The target is Immunity protein 22 from Listeria.

Target sequence: MIAGSYVSLWFGNFEENNFNVYFEIKYTEDGDSAPSLFEKDFALGYYDRDLVEKFWSDDNSEDIEILLEDFSYDNQLIDHFRSVTIDEPYNTVMLIYDYKYEGKTKISDYKSNKIRFIGTVTYVQE

Starting minibinder sequence: MREYLRATIRARNGEPPRGVTVIIRRNGRQLESSSPDHVRRFYEKHKDDLDPDERAIMLEVIAQ

The predicted pose of the binder on its target:
Amino acid sequence: MIAGSYVSLWFGNFEENNFNVYFEIKYTEDGDSAPSLFEKDFALGYYDRDLVEKFWSDDNSEDIEILLEDFSYDNQLIDHFRSVTIDEPYNTVMLIYDYKYEGKTKISDYKSNKIRFIGTVTYVQE
Amino acid sequence: MREYLRATIRARNGEPPRGVTVIIRRNGRQLESSSPDHVRRFYEKHKDDLDPDERAIMLEVIAQ
């Protein structure tokens, strides 16, 4: 029996270069890394960096199905978030599987690009 | 080239923990994954629409 796991979701609006810079994790040859700006802004603590999926587009959308298309569990995510009111179009999605965000920061920005924590839901691994 | 692999030096096959970040850019959209399972699912869904070079890159990542 596989128990449900958490997935945490952020939406944002980013220019392409700022998207690339904001989420970048730089590694040394020895395996050390500096935290990304995203990790610092939200004070994430530990999460498995191999369980991250991100999306960026040059077009914004209010359609949850477009924003979540082609993520690993897109059908479950769409079903969970369909009832969430999208109050503006977004072009950026950040997902972390097996991670429950409990931080206090819900909105952050980088050079006038904004990112918001949308919520945490459970999913069933398949 | 609209498709490329951005490898973080941290390949998962080494003794130290390593990550590989895959960037798939098509038609003004960019899907970025550090998840091998995500790359496999994307490949299985879209393989008939991939160029031979894109297909080869994704299969190499999936085999990691």

All structures and effects on binding described here come from computed models of the complex, and none has been measured.

Trial 1. What happens when the binder takes R10A in its first strand, L31I in its third strand and F42L in its first helix?

Prediction: By the model, the design is about as likely to bind as before. The substitutions remove a positive charge, move a side-chain branch and replace an aromatic ring with an aliphatic group. Neither version can be placed reliably on the target, so there are no contacts to compare. The starting design remains the current lead.

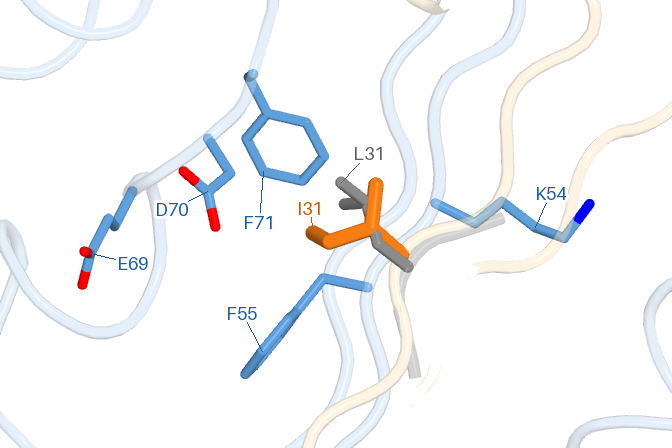
Binder substitution L31I is shown with target residues K54, F55, E69, D70 and F71, with the old side chain in gray, the new one in orange and the target's residues in blue. Only one of the repeated predictions is pictured each time, with dashes for its possible hydrogen bonds; the discussion ignores those that don't recur across predictions.

Trial 2. How does the binder respond to R41H in its first helix?

Prediction: The complex is predicted to be neither stabilized nor destabilized. Histidine is shorter than arginine and mostly uncharged, but the binder's position is uncertain with either residue. R41 stays.

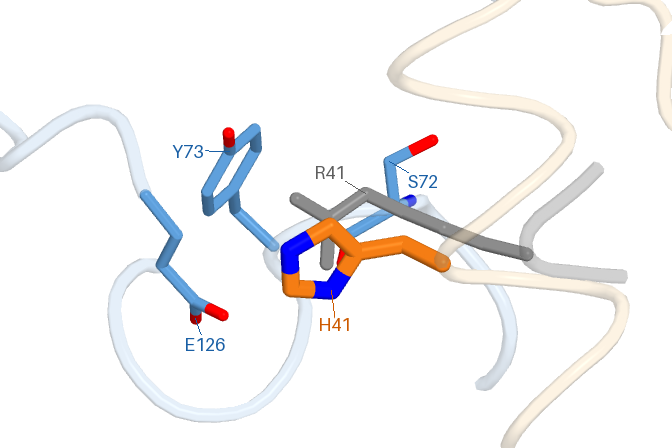
Binder substitution R41H is shown with target residues S72, Y73 and E126.

Trial 3. What follows from R10E, a charge reversal in the binder's first strand?

Prediction: The computed likelihood of binding hardly moves. The model still finds no convincing way for the two proteins to meet, so the result says little about which charge suits this position. The substitution is dropped.

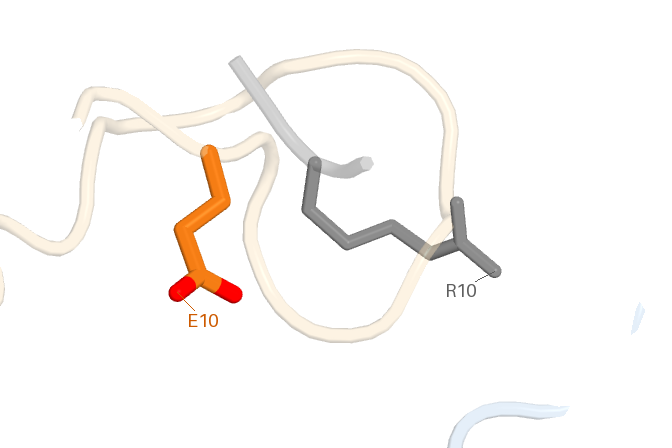
Binder substitution R10E is shown with the old binder laid onto the new pose and no target residue close enough to draw.

Trial 4. What is the effect of S33L in the binder's third strand?

Prediction: The design is far more likely to bind, by the model. The serine version has no reliable placement, whereas the leucine version settles onto the target with L33 against target E53, a strand residue. Leucine may cover the nonpolar stem of that glutamate, and it may also steady the binder's own strand better than serine does. The S33L design becomes the current lead.

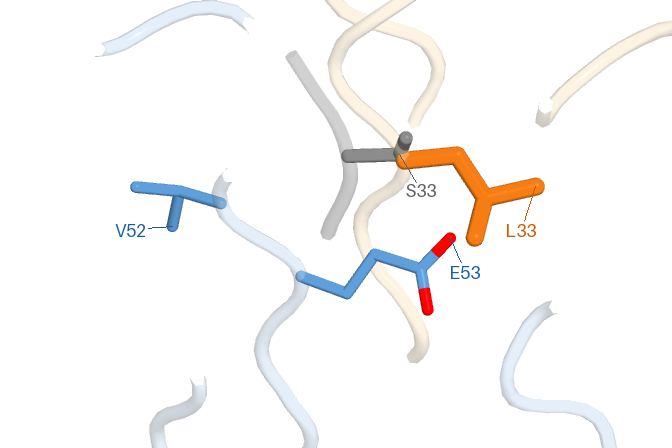
Binder substitution S33L is shown with target residues V52 and E53.

Trial 5. How does the current lead fare with E15A, in the loop after its first strand?

Prediction: The modelled interface deteriorates sharply. Neither glutamate nor alanine keeps a steady contact with the target here, although elsewhere binder R25 stops resting against target W56. The contacts do not readily explain so large a loss. One possibility is that the glutamate helps maintain the shape of the binder's loop. E15 is kept.

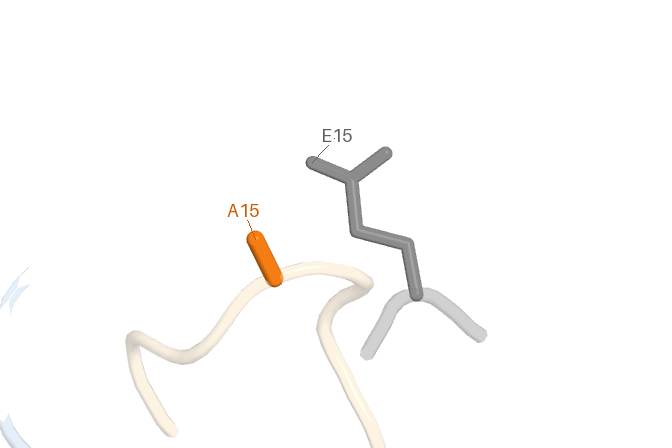
Binder substitution E15A is shown with the old binder overlaid on the new pose and no target residue within drawing range.

Trial 6. What does R18Y, further along the same binder loop, do to the complex?

Prediction: It is predicted to destabilize the complex. Neither the charged arginine nor the aromatic tyrosine engages the target consistently. Binder H38 gains packing against target E53, so the contacts offer no reason for the decline. The current lead retains R18.

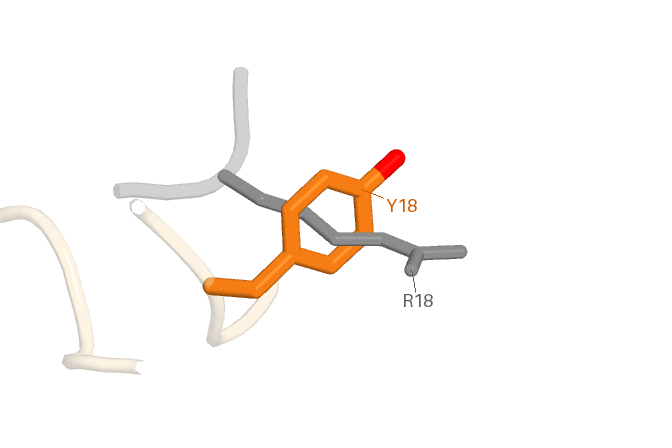
Binder substitution R18Y is shown, with no target residue near enough to include.

Trial 7. What comes of S34N, in the loop just after the binder's third strand?

Prediction: The modelled interface improves. Like serine, asparagine lies against target D50 and forms a hydrogen bond to the backbone of target V52. The differences appear elsewhere: binder H38 now packs against target L51 and E53, while binder R25 leaves target W56 and binder R29 loses its salt bridge to target E69. The longer amide side chain may preserve the backbone bond while letting the neighboring helix sit more snugly. S34N joins S33L in the current lead.

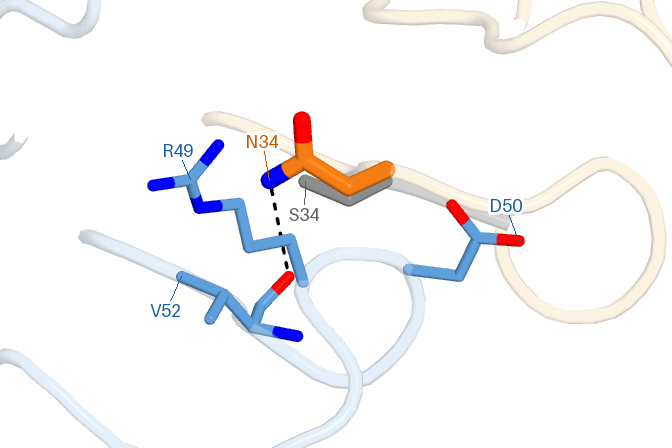
Binder substitution S34N is shown with target residues R49, D50 and V52.

Trial 8. What happens with P16D, in the loop between the binder's first and second strands?

Prediction: By the model, binding becomes less likely. Position 16 has no lasting target contact before or after. Binder R10 trades its packing against target Y27 for a salt bridge with target D50, and binder M1 comes away from target W56 and D58. Proline restricts the backbone, so replacing it may loosen the loop and shift distant contacts. The substitution is not carried forward.

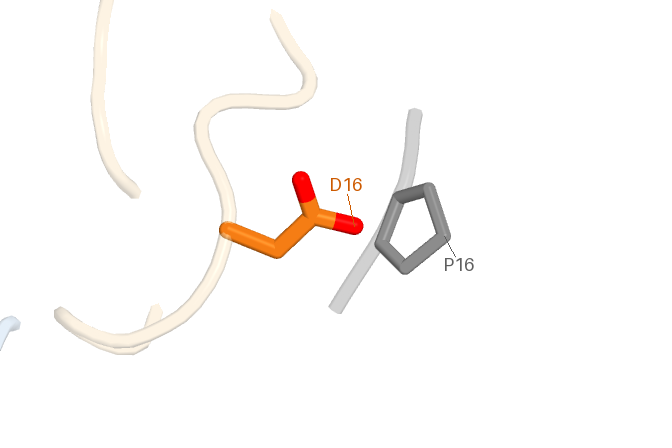
Binder substitution P16D is shown with the old binder superimposed on the new pose and no target residue close enough to appear.

Trial 9. How does N13D, in that same binder loop, affect the design?

Prediction: The modelled interface holds roughly level. Binder N13 forms a backbone-to-backbone hydrogen bond with target D30, whereas D13 simply packs against that residue. Binder K45 also gains a salt bridge to target D70. That gain may offset the lost bond and the cost of bringing acidic residues together. The current lead keeps N13.

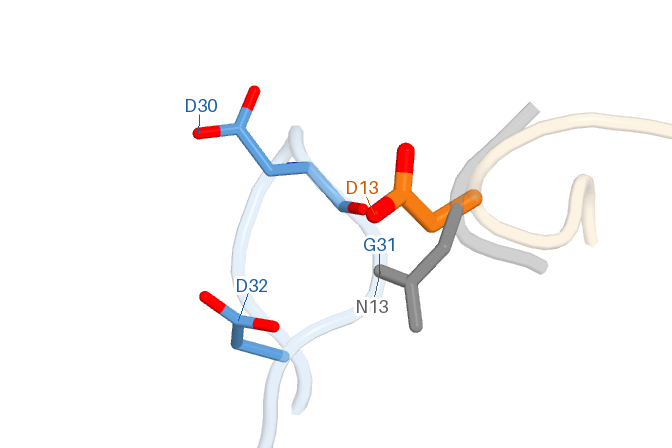
Binder substitution N13D is shown with target residues D30, G31 and D32.

Trial 10. What results from K45R, which exchanges one positive side chain for another in the binder's first helix?

Prediction: The substitution is predicted to destabilize the complex. Lysine forms a salt bridge with target D74. Arginine keeps it, adds a bridge to target D70 and hydrogen-bonds to the backbone of target F71. Elsewhere, however, binder M1 loses its packing against target W56 and D58, and the backbone of binder G28 loses its hydrogen bond to target S57. The richer local bonding seems to come at the expense of the wider fit, and the current lead is unchanged.

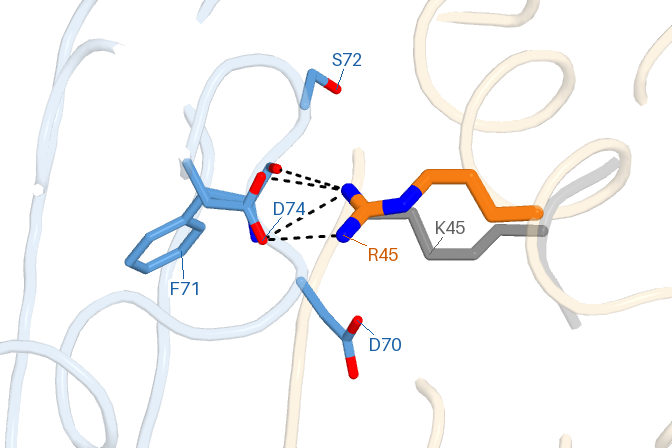
Binder substitution K45R is shown with target residues D70, F71, S72 and D74.

Trial 11. What if K45R is combined with F42Y in the binder's first helix and M58L in its second?

Prediction: The design is more likely to bind, by the model. Binder Y42 rests against target D70 as the phenylalanine does, and binder R45 forms salt bridges with target D70 and D74, where lysine reaches only D74. Binder position 58 has no steady target contact with either side chain.

Arginine's broad charged group suits neighboring carboxylates, yet K45R alone is unfavorable. This suggests that F42Y, M58L or both make the difference, either directly or by accommodating the arginine, but their contributions cannot be separated. All three substitutions enter the current lead.

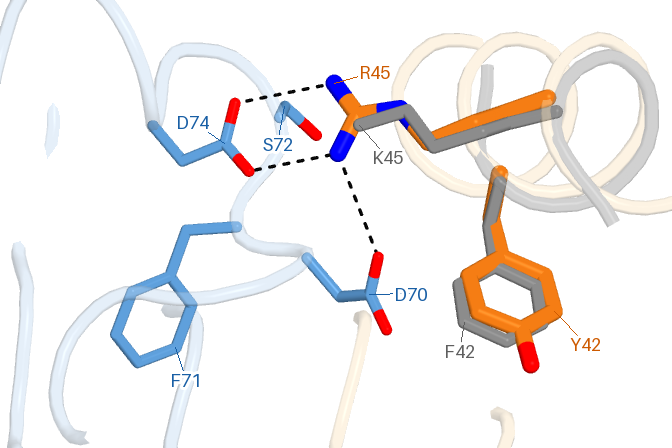
Binder substitutions K45R and F42Y are shown with target residues D70, F71, S72 and D74.

Trial 12. How does the design fare with D49E in the binder's first helix?

Prediction: The predicted stability of the complex is about the same. Glutamate lengthens the side chain while keeping its negative charge, and neither residue holds a contact with the target. D49 stays.

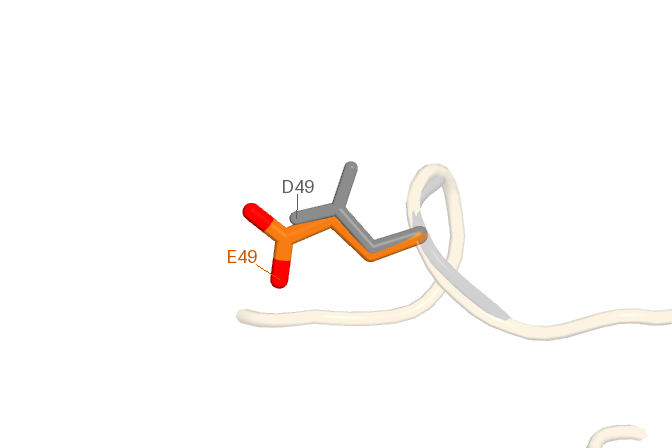
Binder substitution D49E is shown, with no target residue within drawing range.

Trial 13. What is the effect of L5I in the binder's first strand?

Prediction: The modelled interface neither improves nor deteriorates appreciably. Both side chains are hydrophobic and equal in size, and neither consistently meets the target. Binder R10 gains a salt bridge with target D50 and binder A11 comes to lie against target Y27, but these additions bring no clear benefit. L5 is retained.

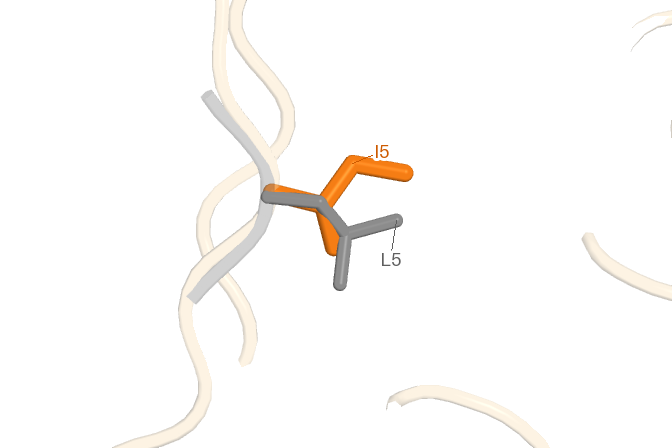
Binder substitution L5I is shown, with no target residue close enough to draw.

Trial 14. What does H38F do in the binder's first helix?

Prediction: Binding is about equally likely, by the model. Phenylalanine fits against target L51, E53, S72 and Y97 as histidine does, but cannot make histidine's hydrogen bond to E53. Binder R41 moves its hydrogen bond from the backbone of target S72 to that of target E126, and binder Y42 loses its packing against target D70. Filling this site with a ring appears to matter more than the ring's hydrogen bond. The current lead keeps H38.

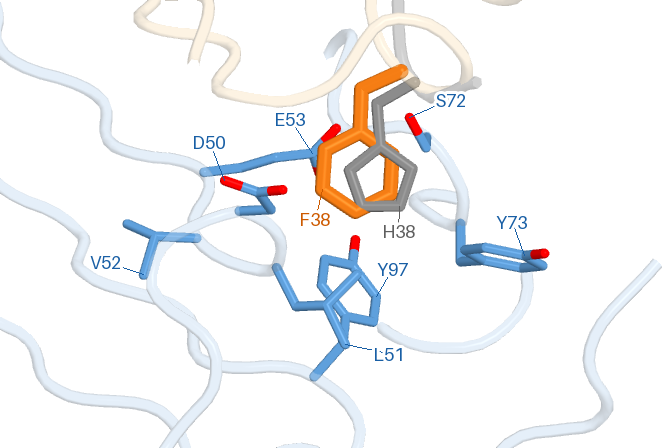
Binder substitution H38F is shown with target residues including L51, E53, S72 and Y97.

Trial 15. What follows from I9A in the binder's first strand, G14P in the next loop and G19A in its second strand?

Prediction: The modelled interface deteriorates. None of the original residues has a steady target contact, and neither does A9. Binder P14 now packs against target Y27 and G31, binder A19 grazes target D50, and binder N13 also meets target Y27. In exchange, binder R10 leaves target Y27, binder M1 leaves target W56, and the salt bridge from binder R25 to target E16 breaks. Trimming the isoleucine could weaken the fold, and replacing the glycines could strain the backbone, but no single substitution can be blamed. None is kept.

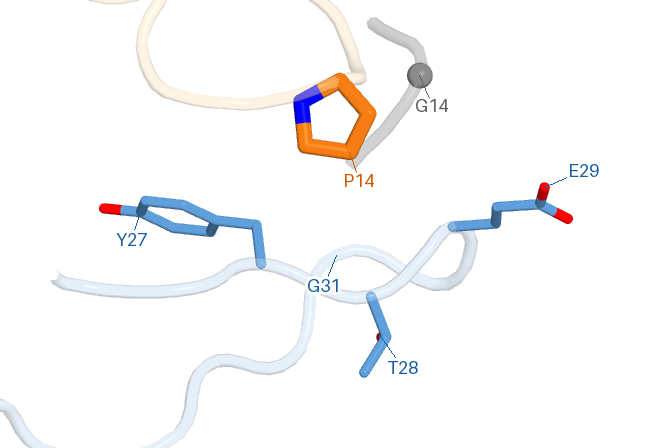
Binder substitution G14P is shown with target residues Y27, T28, E29 and G31, with the old binder laid onto the new pose.

Trial 16. What happens when the binder takes R12K in the loop after its first strand, along with Q30H and L33I in its third strand?

Prediction: The complex is predicted to be about as stable as before. Binder K12 preserves arginine's salt bridge with target D50. Binder H30 keeps glutamine's packing and backbone hydrogen bond with target W56 and also reaches target F19. Binder I33 only brushes target V52 and E53, where leucine packs against E53.

Elsewhere, binder R10 gains a hydrogen bond to target Y27 and binder R29 gains packing against target E69, while binder H38 loses its packing against target L51 and E53. The gains and losses may cancel, and the current lead stands.

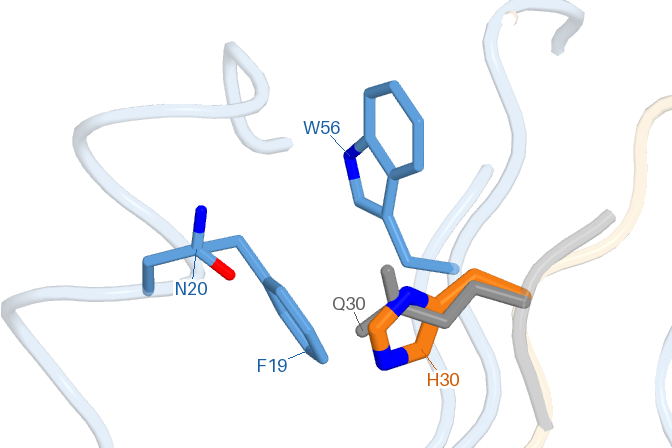
Binder substitution Q30H is shown with target residues F19, N20 and W56.

The best design overall carries S33L, S34N, F42Y, K45R and M58L. By the model it is far more likely to bind than the starting design, and its interface is predicted with confidence.

Final sequence: MREYLRATIRARNGEPPRGVTVIIRRNGRQLELNSPDHVRRYYERHKDDLDPDERAILLEVIAQ

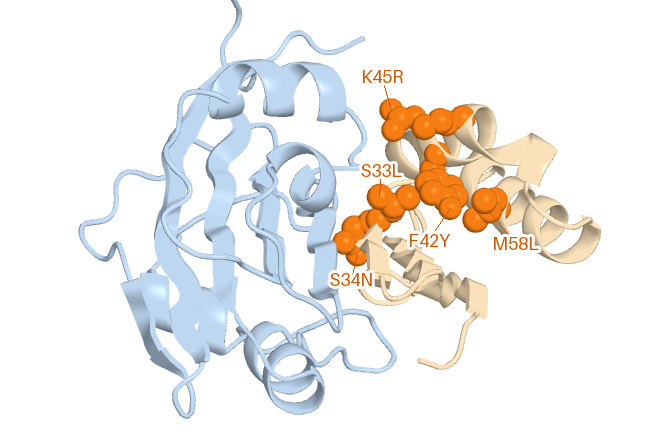
The whole final complex is shown with the target in pale blue, the binder in pale orange and the side chains that differ from the start as orange spheres.

Against this target, the predictions favor a binder strand that pairs with the target's own, with the backbones of binder Q30 and E32 bonding to target W56 and K54, respectively. Side chains reinforce the pairing: binder R29 lies against target F55, hydrophobic L31 meets target D70 and F71, and acidic E32 forms a salt bridge with target K54. The clearest preferences, each shown by a single substitution, are for leucine over serine at binder position 33, against target E53, and for asparagine over serine at position 34, beside target D50 and V52.

From the binder's first helix, the predictions favor a design with a ring at position 38, where histidine and phenylalanine do about equally well among target L51, E53, S72 and Y97. Binder Y42 and H46 lie against target D70. The site is largely acidic, and positive binder side chains complement it: R12 pairs with target D50, R25 with target E16, R41 with target E126, and R45 with target D70 and D74. Lysine also makes the bridge at position 12, while arginine at position 45 is favored only in the company of F42Y and M58L, not on its own.

The predictions argue against E15A above all, and also against P16D, R18Y and the combination of I9A, G14P and G19A. These replace binder residues that have no steady target contact but may support the shape that presents the interface. The models therefore favor preserving those residues and judging each new contact by what happens to the rest of the fit.